Scientist: The target is the ribosomal protein S18 acetylase RimI-like enzyme from Nonomuraea.

Target sequence: MDIRPVEPADLPALVDLACTVFGPFYLDSFRPVVGETVFANRHGDWKGDYRRHLAGVHDPANGKFAAAAFVDDQLAGFVGWVVQESERHGEIDILAVTPGHRRLGLGRALLEHAMTQIKATGKVEMVSIGTGGDAFHAPARALYESFGFTPFPQVNYTRAI

Starting minibinder: MTDEEIIERLKRAVRRMSFSQRQDLKFRLKNGRDVSGPGALAPLTAEELREMARRPWPEVRRALELALAEIEEELER

A model of the two together, with the target as the first chain:
Amino acid sequence: MDIRPVEPADLPALVDLACTVFGPFYLDSFRPVVGETVFANRHGDWKGDYRRHLAGVHDPANGKFAAAAFVDDQLAGFVGWVVQESERHGEIDILAVTPGHRRLGLGRALLEHAMTQIKATGKVEMVSIGTGGDAFHAPARALYESFGFTPFPQVNYTRAI
Amino acid sequence: MTDEEIIERLKRAVRRMSFSQRQDLKFRLKNGRDVSGPGALAPLTAEELREMARRPWPEVRRALELALAEIEEELER
């Protein structure tokens, strides 16, 4: 397994991976619960949101960083993180691992890589990760808690009118 | 500070946002929610935050909408 900074040529593979990994949340977890009107309003263009965000996911001049993991020269996962020095805040922005490599501890390795990089800046006093409370996100919550992140649950309520 | 200078500073802030920060901003702007407050635009400098605070909220909101749209257009290229 090789972990290296994301490069521009990686972008198509990163977008494909993100859509594959997170698509089930939008289509199977969120959409059926909130209904079509709320889904269309909140996440109707979720694939485009990922495409646009990932186009700038590794942009050190703007405090945005990403690293990708390769197994047999195939993208197996990636992690993006953000350093906002004025707030002394870091954030684990995105973490995605192919379904076929989840049992190899790749998510933990990528998260550890990001945390090491954030700590090495010496500019951050607090790191955050946002994730959902639904069943799709249960593995993510378990991983983050194992790294010592303390959960503080929030609930969003919506309805169509 | 001119409207154009404000928009450029807000674009810098949007470029620095995480996915969750940017999605939250989009949701708040789309649904008319107030995004004001010291931490809402965390990438801004203290001077920039003070300048935004001096302006009427509708002006700041419009500038944020324009900055977000311009950054998303850049990312599509």

Colleague: Every structure and binding outcome here is computed rather than measured.

Scientist: What is the expected binding outcome of the first trial, S18T, Q21H and P43I?

Colleague: Probably unchanged binding, so the starting design remains the baseline. In a binder loop, Ser18 hydrogen-bonds to the target's Glu91; threonine gives up that bond but rests against Glu91 and Asp93. Binder position 21 loses its hydrogen bond to the target's Gln84, which position 43 only grazes either way. Other hydrogen bonds come and go, so gains and losses may cancel.

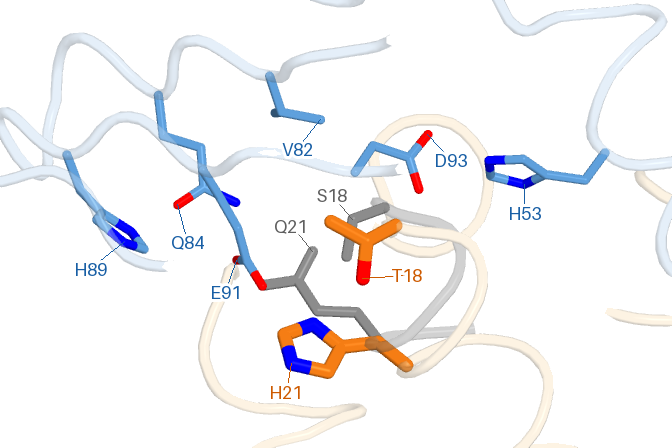
S18T and Q21H near the target's Gln84, Glu91 and Asp93, with old side chains gray, new ones orange and target residues blue. In every panel, a dashed line is a polar contact in that particular model; the text counts only contacts that most of the models share.

Scientist: If R16K, F19S and K26R were adopted, would they be worth keeping?

Colleague: No, predicted binding declines sharply, and the binder can't be placed reliably. In the baseline, its Arg16 touches the target's Asn62, its Lys26 pairs with the target's Asp49, and its Phe19, on helix 2, lies against the target's Asp49, Tyr50 and His53. Both basic swaps preserve charge, so losing the ring is my main suspect, though it isn't isolated.

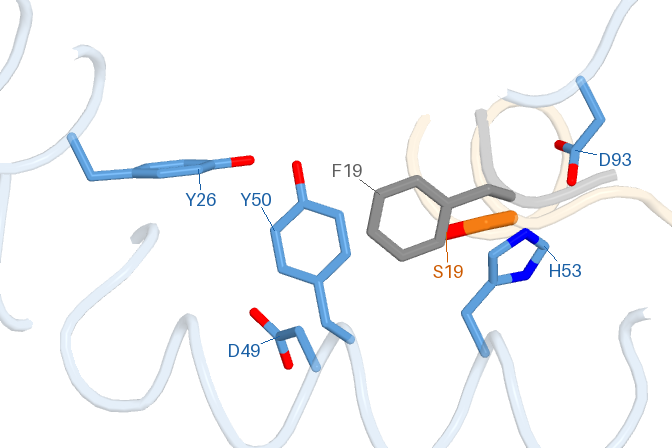
F19S with the target's Asp49, Tyr50, His53 and Asp93.

Scientist: How do R22Y and W57E look for binding?

Colleague: Promising: predicted binding improves, and this becomes the baseline. Arg22, on binder helix 2, sits near the target's Lys64, positive beside positive. Tyrosine removes that repulsion, lies against the target's Asp49 and His53, and hydrogen-bonds to its Arg52. The binder's Phe19 also reaches the target's Ile94. Binder position 57 makes no lasting contact either way, so tyrosine is the likelier contributor.

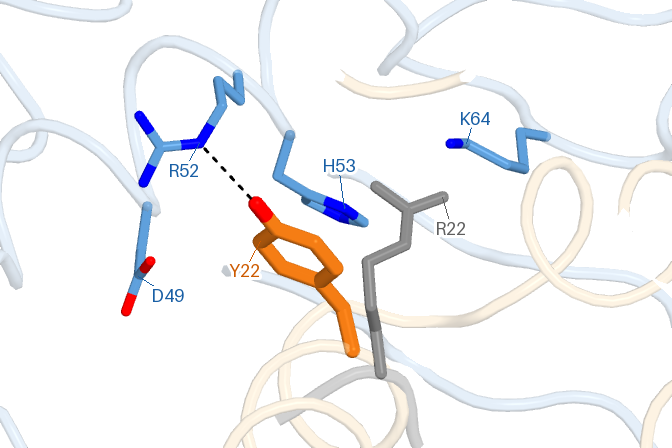
R22Y with the target's Asp49, Arg52, His53 and Lys64.

Scientist: What should we expect from Y22F, E72G and L75E?

Colleague: Probably much weaker binding, with no dependable docking. Phenylalanine lacks the hydroxyl with which the binder's Tyr22 can bond to the target's Arg52. On binder helix 5, glycine removes Glu72's salt bridge to that arginine, and glutamate replaces Leu75, a nonpolar contact with the target's Arg52 and Ala55. Together they plausibly undo the hold on Arg52, and glycine may also loosen the helix.

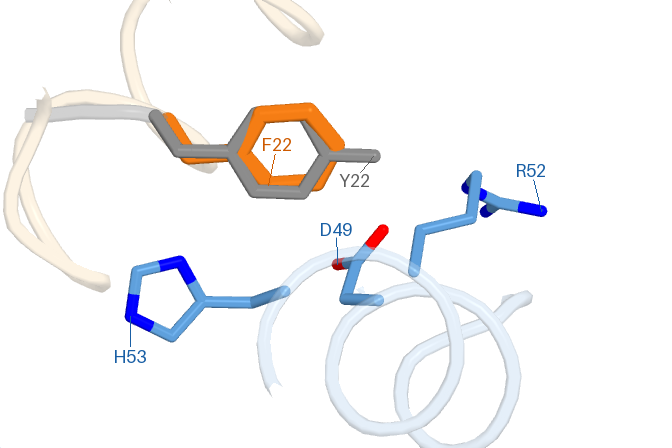
Y22F with the target's Asp49, Arg52 and His53.

Scientist: Would K26G and E76I be worth keeping?

Colleague: No, modelled binding falls steeply. The binder's Lys26 forms a salt bridge with the target's Asp49, and its Glu76, on helix 5, pairs with the target's Arg51 and Arg52. Neither replacement keeps a stable contact. The binder's Glu72 picks up Arg51, but that apparently can't make up for the lost charge pairing and looser packing at the target's His53 and Ile94.

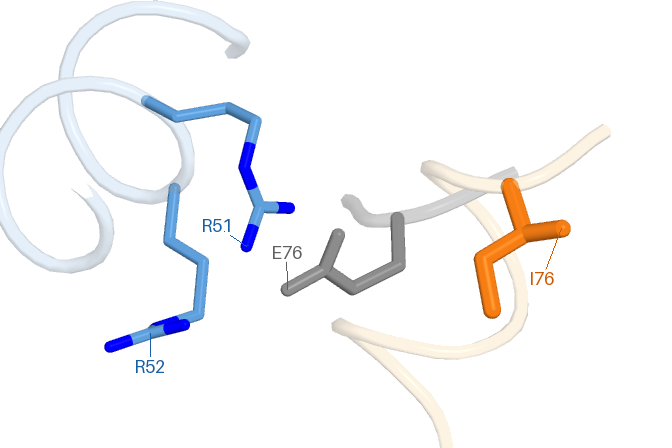
E76I with the target's Arg51 and Arg52.

Scientist: How do F19D and K30T look?

Colleague: Poor; predicted binding deteriorates badly, and the binder's position becomes uncertain. Aspartate replaces the binder's Phe19 ring with a short negative group near the target's Asp49 and Asp93, which would likely repel it. Threonine may also be too short to copy the binder's Lys30, which hydrogen-bonds to the backbone of the target's Asn41.

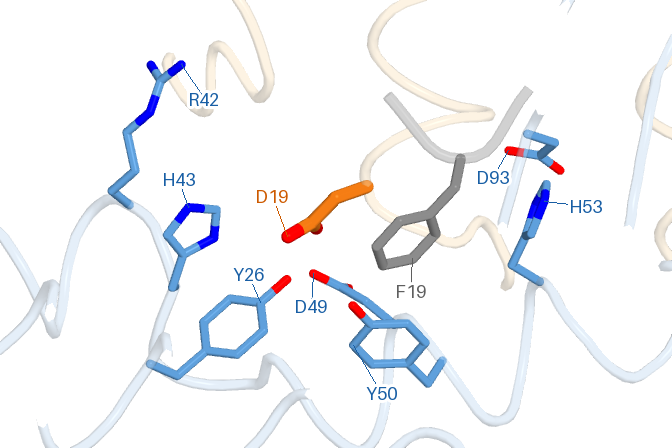
F19D, laid onto the baseline's pose, with the target's Asp49, Tyr50, His53 and Asp93.

Scientist: What is the expected outcome of S20D, K26E and F27Y?

Colleague: Probably greatly diminished binding, without a trustworthy arrangement of the pair. All lie on binder helix 2. Ser20 skims the target's Glu91 and Asp93, and Lys26 pairs with its Asp49, so both new acids would face negative charge. Phe27 leans on the target's Arg42; the effect of adding a hydroxyl there can't be separated from those charge changes.

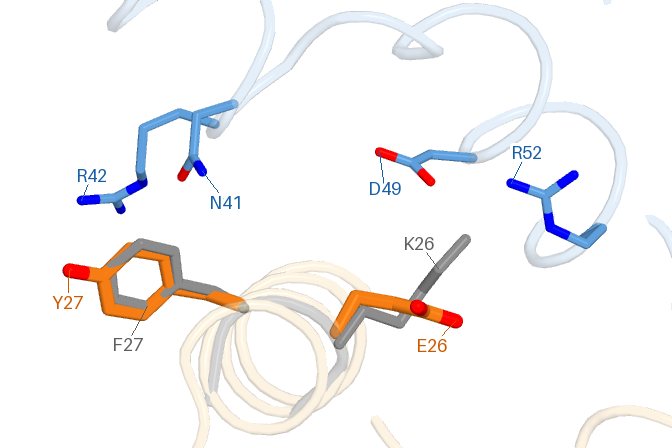
F27Y and K26E with the target's Asn41, Arg42, Asp49 and Arg52.

Scientist: Would R15M, Q21S and Y22F be worth adopting?

Colleague: No, computed binding drops heavily, and no convincing complex emerges. Arg15, on binder helix 1, rests against the target's Asn62, while the binder's Gln21 is only marginally involved. The binder's Tyr22 again loses its hydroxyl. That hints that the bond to the target's Arg52 matters, but Y22F has company both times.

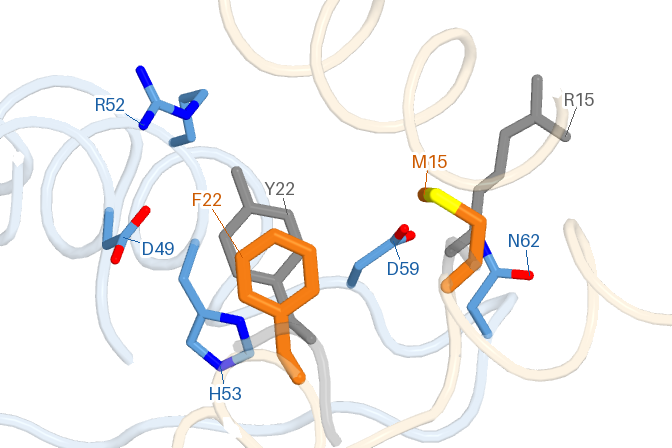
Y22F and R15M with the target's Asp49, Arg52, His53 and Asn62.

Scientist: How about K26R with E76D?

Colleague: Poor; predicted binding is far weaker. Arginine at binder position 26 keeps the salt bridge to the target's Asp49 and, like lysine, sits near its positive Arg52. Aspartate at binder position 76, a carbon shorter than glutamate, no longer holds the target's Arg51 and Arg52. The binder's Tyr22 also slips off the target's His53. I infer that reach matters as well as charge, though arginine may share the blame.

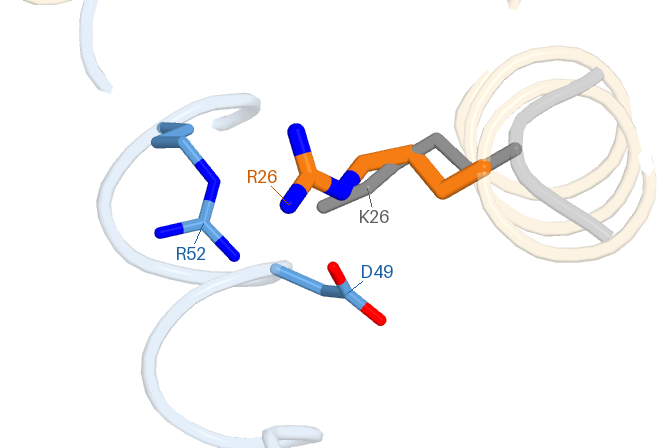
K26R with the target's Asp49 and Arg52.

Scientist: What do you expect from R15K, F19A and Y22H?

Colleague: Probably a large loss of binding, with the docking unresolved. Lysine keeps the binder's positive charge near the target's Asn62. But alanine removes the binder's Phe19 ring, and histidine is smaller than its Tyr22. Both baseline rings contact the target's Asp49 and His53, so shrinking them together probably leaves that patch poorly covered.

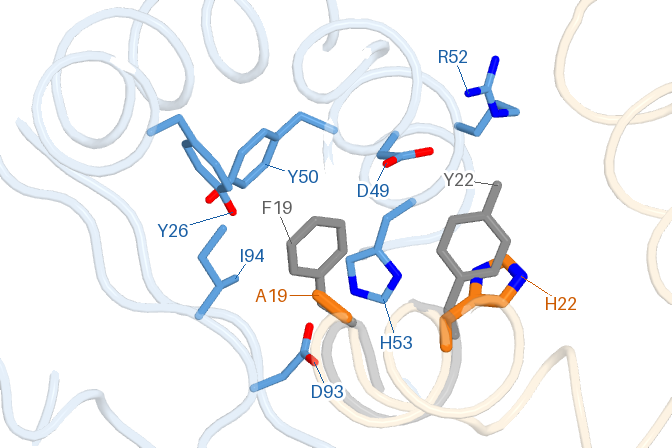
F19A and Y22H with the target's Asp49, Tyr50, Arg52, His53 and Ile94.

Scientist: If R16L, F19R and E72K were adopted, would binding benefit?

Colleague: No, it is predicted to decline severely, with no reliable placement. Leucine can't provide a side-chain hydrogen bond like the one from the binder's Arg16 to the backbone of the target's Ala61. Arginine puts a charge where the binder's Phe19 meets the target's Tyr50 and Ile94. And E72K turns an attraction to the target's Arg52 into likely repulsion. Any of these could contribute.

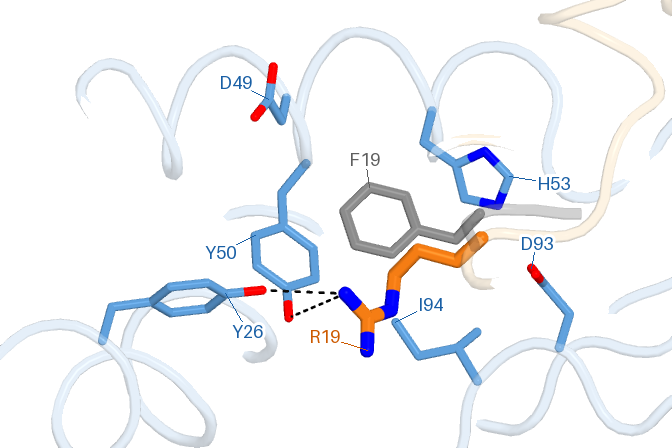
F19R with the target's Asp49, Tyr50, His53 and Ile94.

Scientist: How do F19M and E76Q look?

Colleague: Poor; modelled binding deteriorates greatly. Methionine at binder position 19 keeps the contacts with the target's Asp49, Tyr50 and His53, along with the backbone hydrogen bonds, but misses its Ile94. Glutamine at binder position 76 has glutamate's length without its charge; the salt bridges to the target's Arg51 and Arg52 vanish, leaving a faint touch on Arg52. So similar size or greasiness seems insufficient at one or both sites.

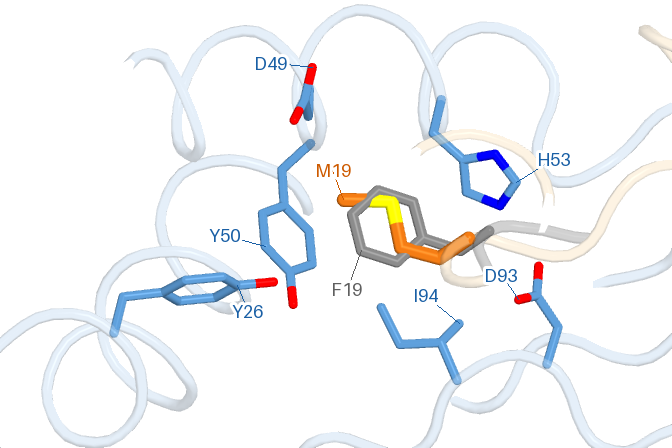
F19M with the target's Asp49, Tyr50, His53 and Ile94.

Scientist: What is the expected outcome of V14I and S18T?

Colleague: Probably improved binding, and both edits join the baseline. With its extra methyl group, the binder's Thr18 trades serine's hydrogen bond to the target's Glu91 for packing across Val82, Glu91 and Asp93 on the target's strands. Position 14, on binder helix 1, has no persistent target contact either way. The packing may help, but S18T brought no net gain with different partners in the first trial, so it can't take sole credit.

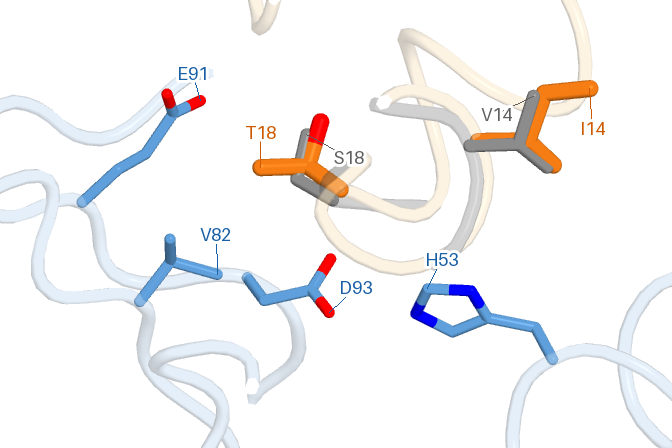
S18T and V14I with the target's Val82, Glu91 and Asp93.

Scientist: Would R16Q, Q21N and K26R be worth keeping?

Colleague: No, predicted binding declines a great deal. The binder's Gln16 hydrogen-bonds to the backbone of the target's Asn62, its Asn21 loses a slight touch on the target's Gln84, and its Arg26 still pairs with the target's Asp49. Those changes look mild, but the binder's Thr18, Phe19 and Tyr22 lose the target's Val82, Ile94 and His53, respectively. That looser fit may outweigh a new salt bridge from the binder's Asp24 to the target's Arg42.

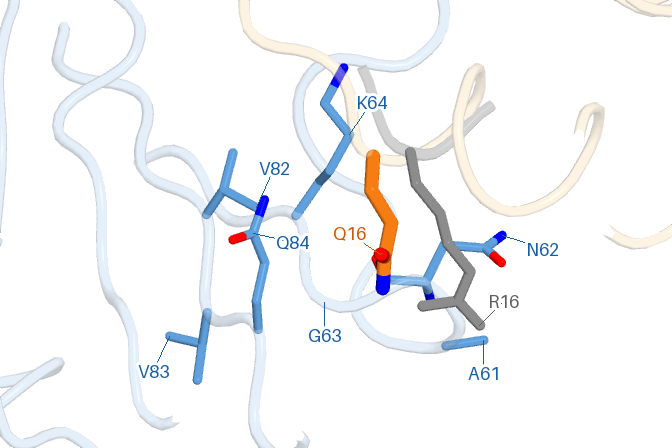
R16Q with the target's Ala61, Asn62, Lys64 and Gln84.

Scientist: How do K11R, T18S and Y22A look?

Colleague: Poor; computed binding is far worse, and the binder has no well-supported position. Its Lys11 has no regular target contact, and serine at 18 was tolerated in earlier baselines. That points toward Y22A, which strips away both the ring against the target's Asp49 and His53 and the hydrogen bond to its Arg52.

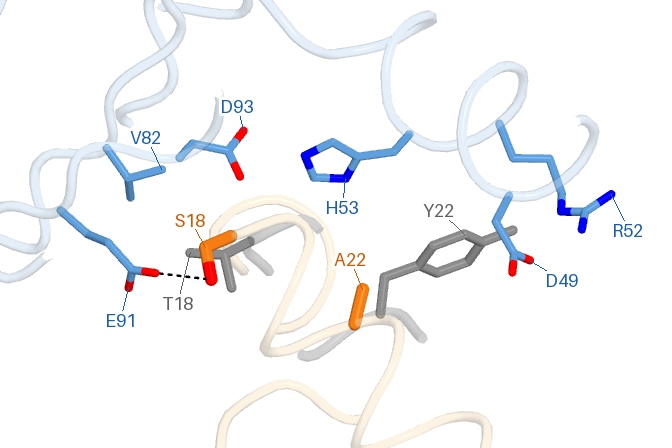
T18S and Y22A with the target's Asp49, Arg52, His53, Val82 and Glu91.

Scientist: What should we expect from F19R and Q23Y?

Colleague: Probably much diminished binding. The binder's Arg19 still meets the target's Tyr50 and His53, but loses Asp49 and Ile94. Next along helix 2, tyrosine at 23 touches the target's Asp49 without glutamine's hydrogen bonds to it and to His43. The binder's Tyr22 also loses its contacts, suggesting that these replacements disturb the fit of their neighbour too.

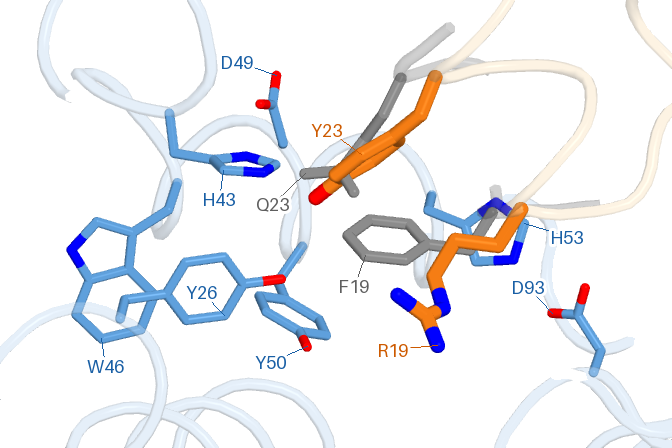
F19R and Q23Y with the target's His43, Asp49, Tyr50 and His53.

Scientist: Would R33L, S36L and P43Y be worth adopting?

Colleague: Yes, predicted binding improves, making this the baseline. Binder positions 33 and 36 lie in a loop and 43 in helix 3, and none holds a lasting target contact before or after. The binder's Arg16 even loses its packing against the target's Asn62. The contacts don't explain the gain; an effect on the binder's own fold is only a guess.

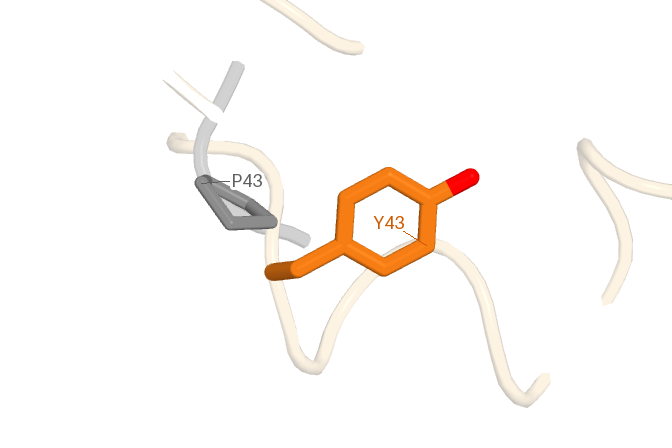
P43Y, with no target residue close enough to be drawn.

Scientist: How do A40M and L64A look?

Colleague: Unremarkable, with predicted binding about the same, so the baseline stays. These positions, on binder helices 3 and 5, make no sustained contact with the target in either form. The binder's Arg16 and Lys30 gain hydrogen bonds to the target's backbone at Asn62 and Ala40, without evident benefit.

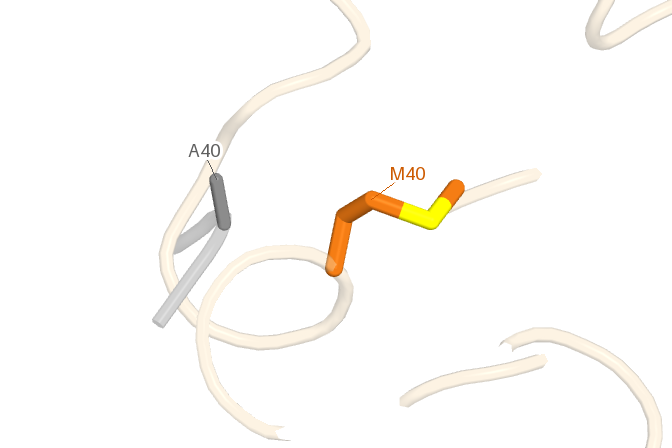
A40M, with no target residue close enough to be drawn.

Scientist: Which design comes out best overall?

Colleague: The one carrying V14I, S18T, R22Y, R33L, S36L, P43Y and W57E. Its predicted binding is far better than the starting design's, and its interface is modelled with confidence.

Its sequence is: MTDEEIIERLKRAIRRMTFSQYQDLKFRLKNGLDVLGPGALAYLTAEELREMARRPEPEVRRALELALAEIEEELER

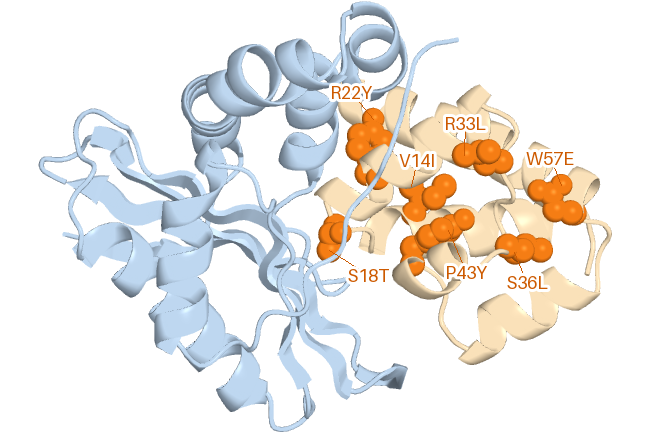
The whole final complex, with the target pale blue, the binder pale orange and side chains that differ from the start as orange spheres.

Scientist: So what does this target want from a binder?

Colleague: The predictions favor aromatic rings on binder helix 2, against the target helix bearing Asp49, Tyr50 and His53. Phenylalanine suits binder position 19, where it also reaches the target's Ile94, and tyrosine suits 22, where it bonds to the target's Arg52. Along the same binder helix, Gln23 and Lys26 supply hydrogen bonding and positive charge for the target's Asp49, while Phe27 and Lys30 meet its Arg42 and Asn41. The binder's Thr18 rests against the target's strands.

On binder helix 5, they favor glutamates at 72 and 76, long and negative enough to pair with the target's Arg52 and, from 76, Arg51, with nonpolar Leu75 alongside.

They disfavor shrinking or replacing the rings at binder positions 19 and 22, placing acids near the target's Asp49 or Asp93, and shortening, neutralizing or reversing those glutamates. Even arginine for the binder's Lys26 appears only in designs predicted to bind far worse. Since every trial combines edits, these preferences remain inferences.